User: The target is primosomal replication protein N from Spiribacter.

Target sequence: MSNRVELTGWLVDAAELRHSPAGVPIARGLIEHESQQTEAGALRPTRFRVGVSAAGTPLAERLTDLPVGASIRVSGYMRRSRQRTPETDPIIISVSRFERLQTTE

Starting nanobody, numbered sequentially along the chain: DVQLVESGGGLVQAGGSLRLSCAASGFTFSSYRMYWGRQAPGKGREWVSGISSDGDVTAYASSVKGRFTISRDNAKNTLYLQMNNLKPEDTALYYCARWNLTTNFTDYWGQGTQVTVSS

Computed backbone of the complex, before any changes:
């Protein structure tokens, strides 16, 4: 079974770095996605926010070092956040890798 | 031709305010995410504030949050930056930029407007 996602977005708040009880660094951020998609020949403007989470070194630190406004392409899988309310927990992207997109050129 | 023309810069004392404008032409302004950047002499470019295509989502660099407000008027094809409580470290060339949602990078920027904050 597959659960793989790739999404571009821009960081709308500074990412926060925390550590698990086992000492693993975990960064959490929020990105805004905007795109224009085609469905059945019609143009659909699409915009939404999604949380991103990156665990481990150096991935978590790299995400935390991003300035607000940075545009990135994230890859990973979708999951609910770590909250204990499955029906209301937001879907986030658990990041396996990301790359910064050019912002000035 | 795409053009972005900034205005509203000038010399202002610390604690003062300025409102920058960026007049956009040659494209459907309401379809694009926009941002303000700045470059101080001898320093790299700094992203200052961004705004979604419809204006509903804004974000700010930590150095300006709470003092600057980005906005846009899509009917007038104009981007704004209200700058309050200005500090000498805000001295820079301020430019507006267009984010290309298809290519995922900045594809146009203006020549900029100079803001100088005296102490």
């Amino acid at each position: 079974m597959s659960n793989r996602v790739e999404l571009t977005g821009w960081l709308v708040d500074a990412a926060e770095l925390r550590h698990s009880p086992a000492g693993v660094p975990i960064a959490r951020g929020l990105i805004e996605h905007e795109s224009q998609q085609t469905e059945a020949g019609a143009l659909r403007p699409t915009r939404f926010r999604v949380g991103v989470s990156a665990a481990g070194t150096p991935l978590a630190e790299r995400l935390t070092d991003l300035p607000v406004g940075a545009s990135i392409r994230v890859s990973g899988y979708m999951r609910r956040s770590r909250q204990r309310t499955p029906e209301t927990d937001p879907i986030i992207i658990s990041v396996s890798r990301f790359e910064r997109l050019q912002t000035t050129e | 031709d795409v053009q972005l023309v900034e205005s509203g810069g000038g010399l202002v004392q610390a604690g003062g305010s300025l409102r920058l404008s960026c007049a956009a032409s040659g494209f459907t302004f309401s379809s694009y995410r926009m941002y303000w950047g700045r470059q101080a002499p001898g320093k790299g470019r700094e992203w200052v504030s961004g705004i979604s295509s419809d204006g509903d989502v804004t974000a700010y660099a930590s150095s300006v949050k709470g003092r600057f407000t980005i906005s846009r008027d899509n009917a007038k094809n104009t981007l704004y930056l209200q700058m309050n409580n200005l500090k000498p470290e805000d001295t820079a060339l301020y430019y507006c930029a267009r984010w290309n949602l298809t290519t995922n990078f900045t594809d146009y920027w203006g020549q900029g407007t100079q803001v100088t904050v005296s102490s």

All structures and outcomes here are a model's predictions, plausible but untested by experiment.

The first candidate carries T106N in CDR3. What happens?

Model: T106 hydrogen-bonds to the backbone of target T103 and rests against target T104. The mutant is predicted to bind worse than the starting design. It has no reliable placement, so the cause is uncertain, but asparagine may not reproduce threonine's compact fit.

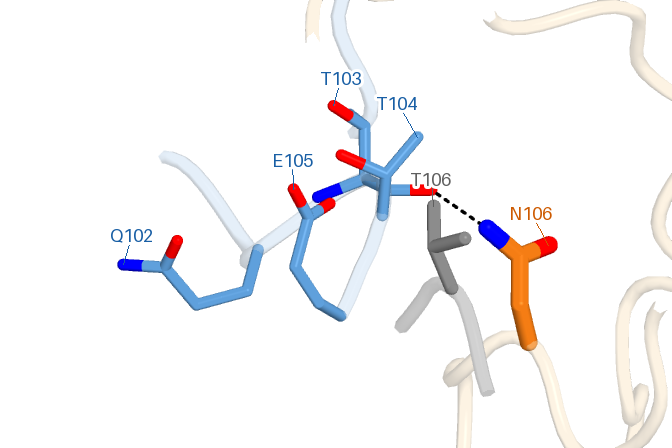
T106N beside target Q102, T103 and T104, with the old side chain gray, the new one orange and the target blue. Only one of the repeated predictions is pictured each time, with dashes for its possible hydrogen bonds; the text follows the consensus of the predictions, so the two can differ.

User: What about D54P, N104I and F105L together?

Model: D54 in CDR2 forms a salt bridge with target R47, while N104 and F105 touch target L101 and Q102, respectively. This candidate comes out behind in the prediction, with no dependable pose. Proline cannot keep the salt bridge, though any of the three mutations could be responsible.

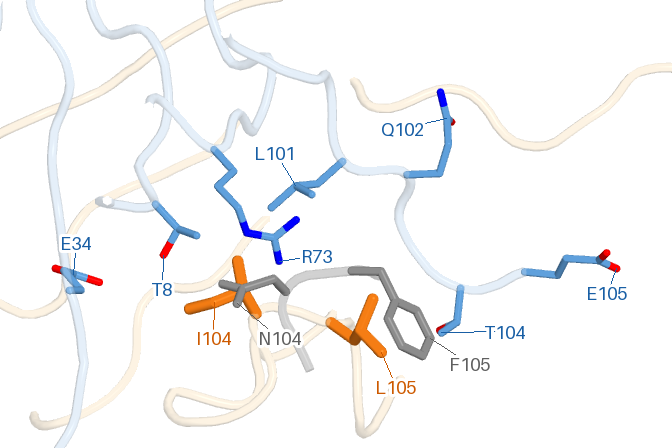
N104I and F105L near target T8, L101 and Q102.

User: And R33K, S52R and D54S?

Model: R33 in CDR1 lies against target W10 and hydrogen-bonds to target S71. S52 grazes target W10, E34 and R47, and D54 pairs with that arginine. The combination is inferior by the score, and its placement is unclear. Adding a positive charge near target R47 while removing a negative one may contribute.

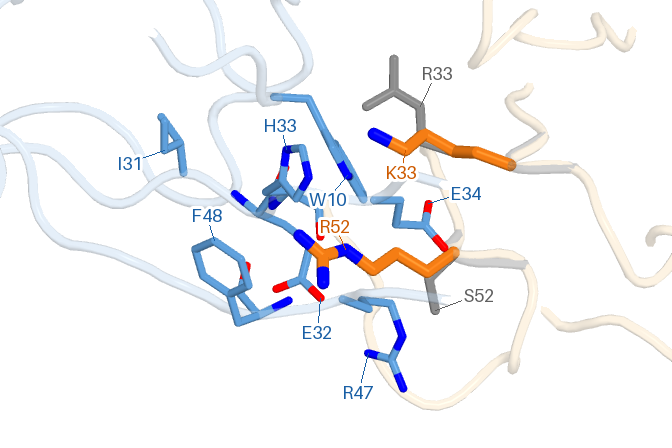
R33K and S52R laid onto the starting pose, near target W10, E32, E34 and R47.

User: How does S53H fare?

Model: S53 hydrogen-bonds to target E34 through both backbone and side chain. The mutation is predicted to be harmful. No trustworthy pose emerges, but a histidine ring probably cannot bond from where serine's hydroxyl sits.

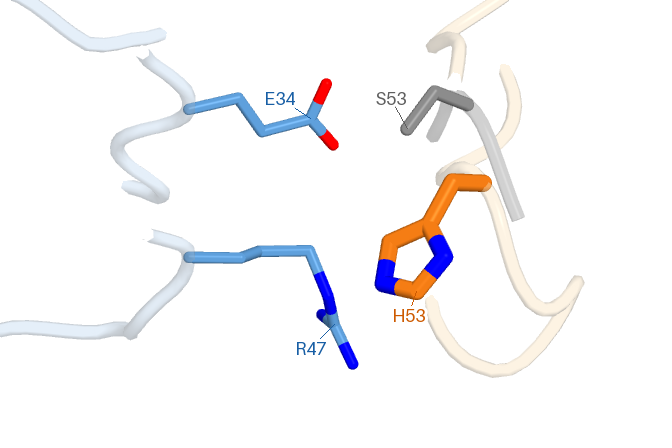
S53H beside target E34 and R47.

User: What does V57Y do?

Model: V57 in CDR2 sits against target W10 and E32. With tyrosine, the modelled interface deteriorates. Its contacts are uncertain, though the ring may be too large for this spot.

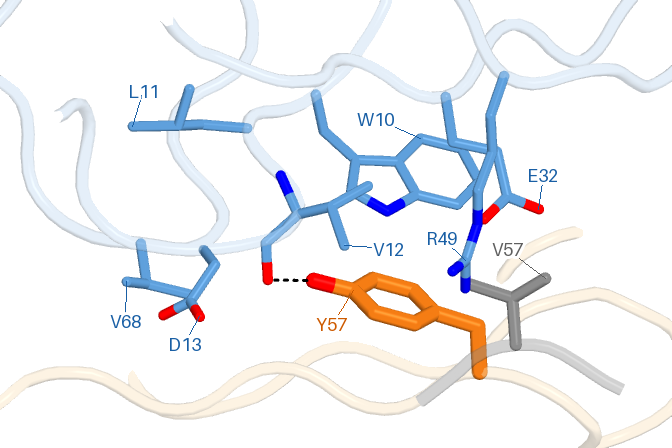
V57Y among target W10, V12, E32 and R49.

User: What about S52N?

Model: S52 only brushes target W10, E34 and R47. This candidate is predicted to bind far better and becomes the parent for further mutations. N52 hydrogen-bonds to target E32 and nestles against it, suggesting that the amide spans a gap serine cannot. D54 and V57 also gain packing against target R47 and R49, respectively, although framework K65 loses its salt bridge to target D13.

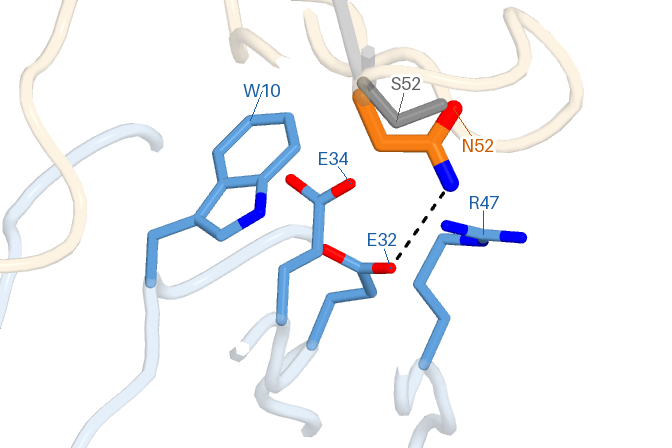
S52N with target W10, E32, E34 and R47.

User: How does V57L do on that parent?

Model: V57 now touches target V12, E32 and R49. Leucine comes out far behind in the prediction and leaves the pose unresolved. Given the tyrosine result too, this site seems to suit a short hydrophobic side chain.

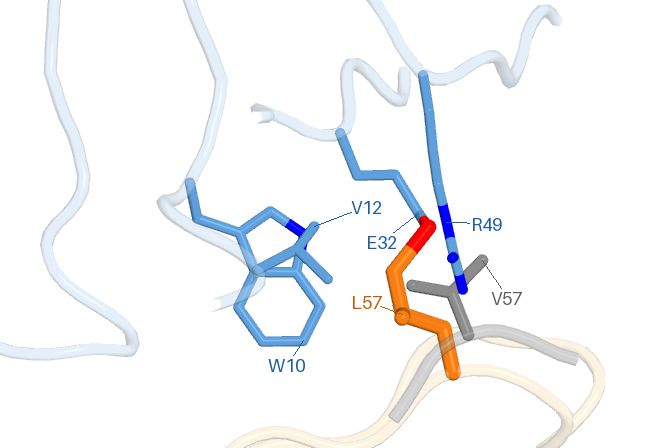
V57L among target W10, V12, E32 and R49.

User: And N100D?

Model: N100 in CDR3 makes no consistent contact with the target. The mutation is predicted to be very harmful, and the binder cannot be placed reliably. The contacts do not explain why.

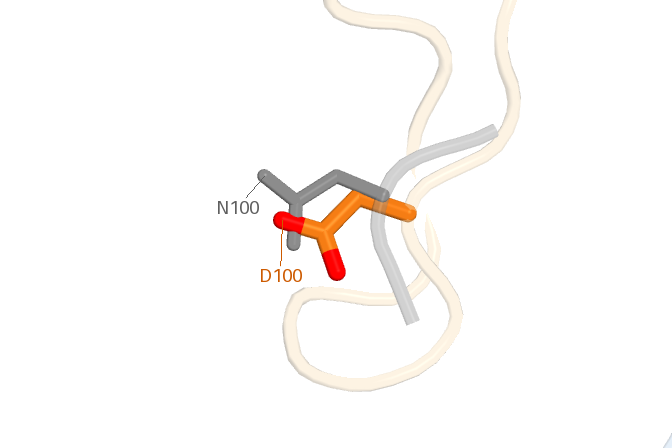
N100D laid onto the parent's pose, with no target residue close enough to draw.

User: What happens with R33V, S53D and F105Y?

Model: R33 engages target W10 and S71, S53 bonds to target E34, and F105 meets target Q102. The modelled interface deteriorates sharply, leaving no credible pose. Valine cannot make arginine's hydrogen bond, and aspartate may repel target E34, but their effects cannot be separated.

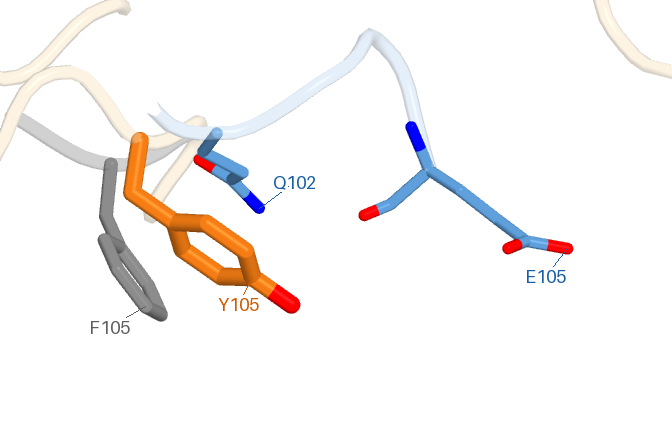
F105Y laid onto the parent's pose, near target Q102 and E105.

User: What does S53I do?

Model: S53 holds target E34 through its backbone and hydroxyl. Isoleucine is inferior by the score. It keeps the backbone bond and leans on target R47, but that packing apparently does not repay the lost side-chain hydrogen bond.

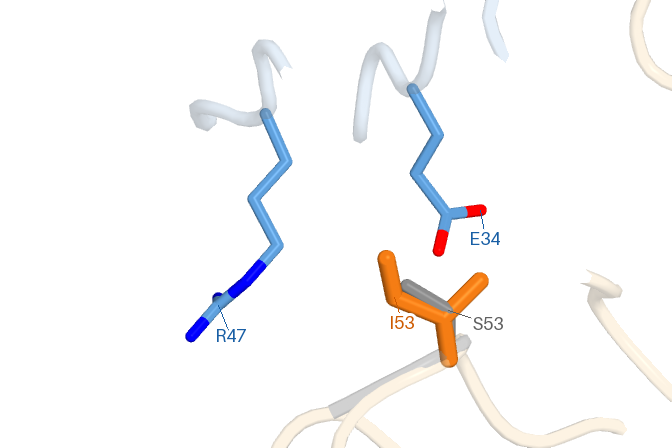
S53I beside target E34 and R47.

User: How about N104L?

Model: N104 rests on target L101. The mutant is predicted to bind much worse, with no settled pose. Although two leucines might seem a natural pair, this position may need some polar character.

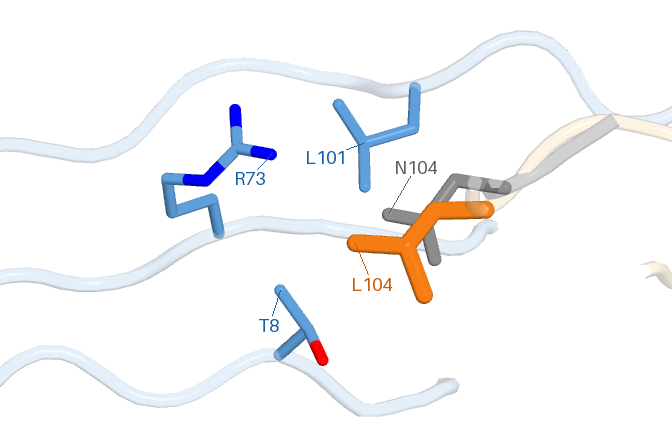
N104L near target T8, R73 and L101.

User: And F105A?

Model: F105 lies against target Q102. The modelled interface improves, so F105A joins S52N in the parent. Alanine still touches target Q102, which suggests that the aromatic ring is unnecessary beside this polar residue. The contacts alone do not account for the gain.

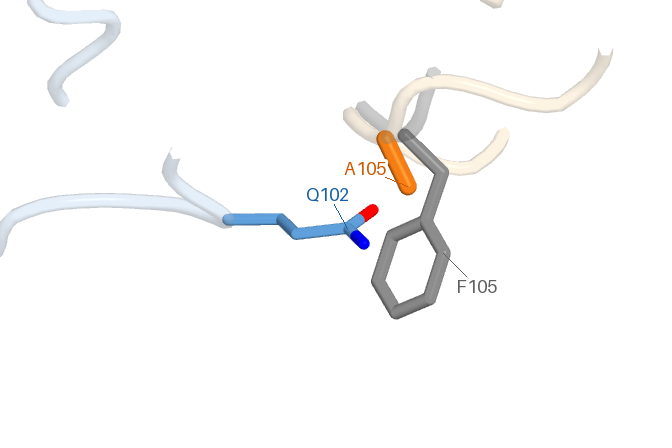
F105A beside target Q102.

User: What does S53H do in this background?

Model: S53 still makes its hydrogen bonds to target E34. Histidine falls far behind in the prediction, again without a reliable placement. The ring seems to fit poorly even with the other mutations present.

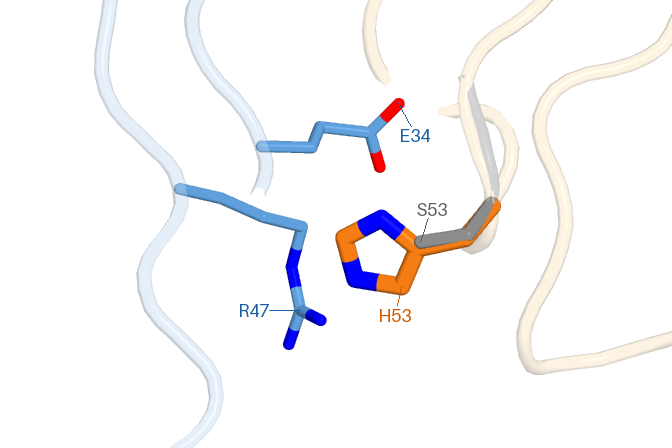
S53H laid onto the parent's pose, beside target E34 and R47.

User: How do S53N, N104S and T106I fare together?

Model: S53 bonds to target E34, N104 touches target L101, and T106 now has a backbone hydrogen bond to target Q102. The set is predicted to be very harmful. Losing the hydroxyls at 53 and 106 may matter, but the pose is uncertain and no mutation can be singled out.

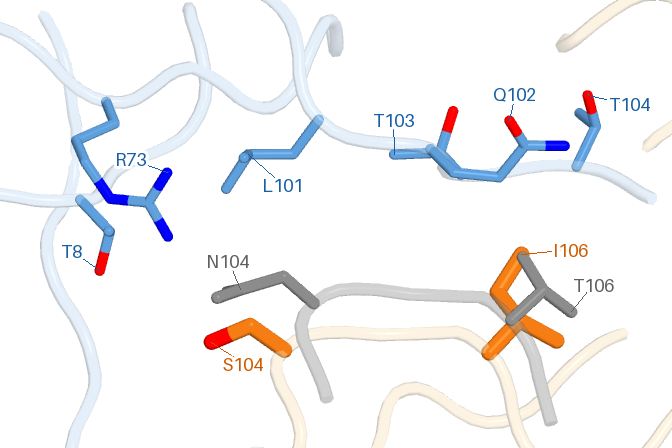
N104S and T106I near target T8, L101, Q102 and T103.

User: What about S53T, N104H and A105R?

Model: S53, N104 and A105 contact target E34, L101 and Q102, respectively. This candidate is superior by the score, and all three mutations pass into the parent. T53 keeps the hydrogen bonds to target E34 and adds packing against it. H104 reaches target T8 as well as L101, while R105 lies along target Q102. Extra contact with polarity preserved is a plausible reason, though the credit belongs to the set.

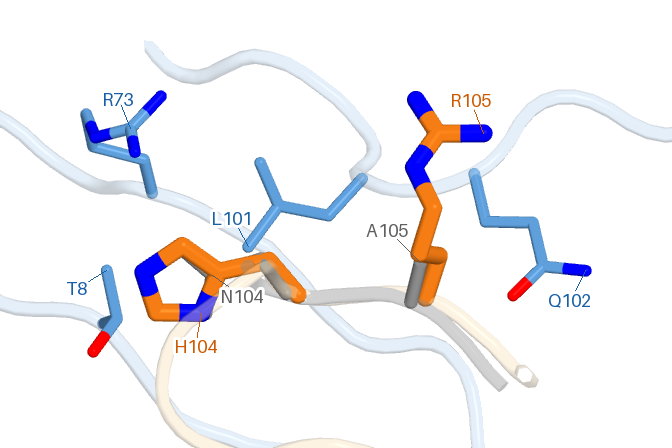
N104H and A105R with target T8, R73, L101 and Q102.

User: And W99R, R105H and T106A?

Model: W99 in CDR3 presses against target S71 and Q102. R105 touches that same glutamine, and T106 hydrogen-bonds to it through backbone and side chain. The candidate is predicted to bind far worse and has no dependable pose. Changing all three probably disrupts the fit around target Q102.

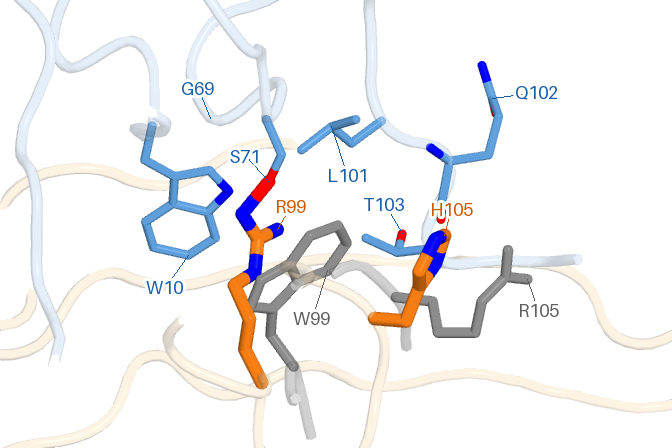
W99R and R105H near target W10, S71 and Q102.

User: What does R33L do?

Model: R33 lies on target W10 and hydrogen-bonds to target S71. With leucine, the modelled interface deteriorates greatly. The new contacts are unclear, but leucine lacks arginine's reach and hydrogen-bond donors, which this site probably needs.

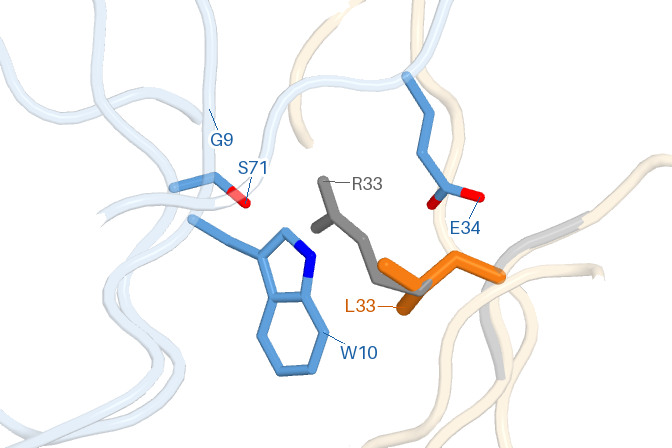
R33L laid onto the parent's pose, near target W10, E34 and S71.

User: How about T58I?

Model: T58 in CDR2 only skims target W10 and V12. The mutant is far inferior by the score. I58 makes the same faint contacts, but the salt bridge from K65 to target D13, present again in the parent, disappears. A shift in the neighboring backbone is possible, though the contacts hardly explain so large a drop.

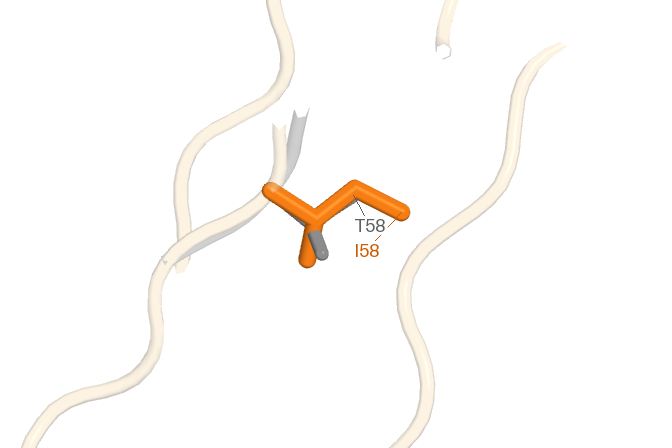
T58I, with no target residue close enough to draw.

User: What happens with T53R, H104F and T106L?

Model: T53 hydrogen-bonds to target E34, H104 touches target T8 and L101, and T106 bonds to target Q102. This candidate comes out far behind in the prediction. R53 forms a salt bridge with target E34 but sits close to the positive charge of target R47. F104 meets target T8 and S35, and L106 rests on target T103.

Other contacts rearrange too. Binder Y35, N52 and L101 gain packing on target T103, W10 and Q36, respectively, while framework W47 leaves target V68 and G69, and D54 loses packing on target R47. Lost hydrogen bonds and charge repulsion may outweigh the additions.

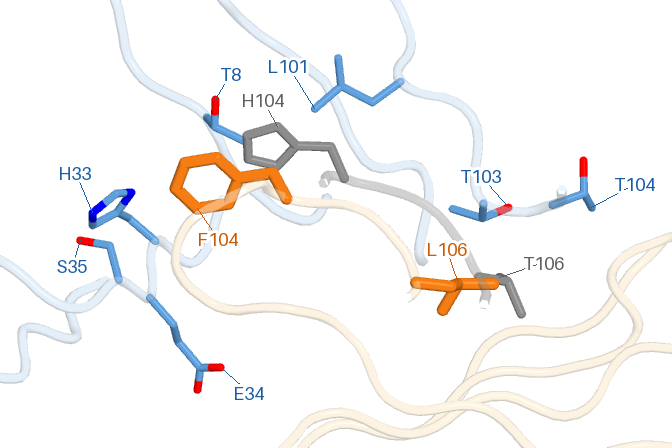
H104F and T106L near target T8, S35, L101 and T103.

User: Which design ranks highest overall?

Model: The one carrying S52N, S53T, N104H and F105R relative to the start, which it far outranks in the prediction.

Its sequence: DVQLVESGGGLVQAGGSLRLSCAASGFTFSSYRMYWGRQAPGKGREWVSGINTDGDVTAYASSVKGRFTISRDNAKNTLYLQMNNLKPEDTALYYCARWNLTTHRTDYWGQGTQVTVSS

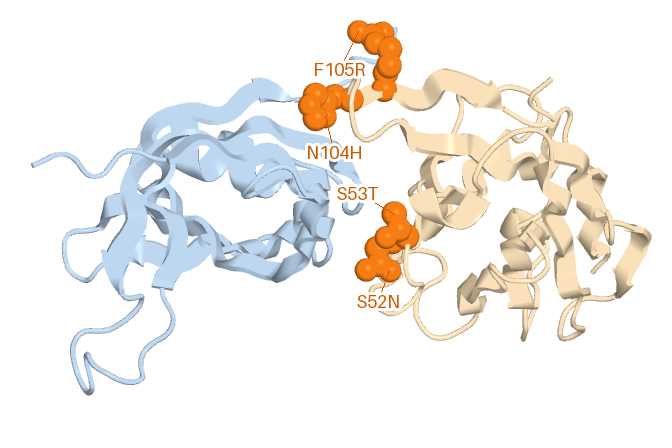
The whole final complex, with the target pale blue, the binder pale orange and side chains that differ from the start as orange spheres.

User: What does this target want from a binder?

Model: The predictions favor compact polar residues in CDR2 facing the target's charged strands: asparagine at 52 for target E32, serine or threonine at 53 for target E34, and aspartate at 54 for target R47. Nearby, the small hydrophobic V57 and A59 cover target V12, and R33 spans target W10 and S71. From the framework, W47 meets target V68 and G69, and K65 pairs with target D13.

In CDR3, the favored arrangement surrounds target Q102 with W99, alanine or arginine at 105, and a hydrogen-bonding threonine at 106. Histidine or asparagine at 104 rests on target L101. Support for D54, W99, T53, H104 and R105 comes only from contacts and combined mutations.

The predictions disfavor histidine or isoleucine at 53, larger side chains at 57, and leucine at 33 or 104. They also warn against T58I and N100D, so a residue with little target contact is not necessarily free to change.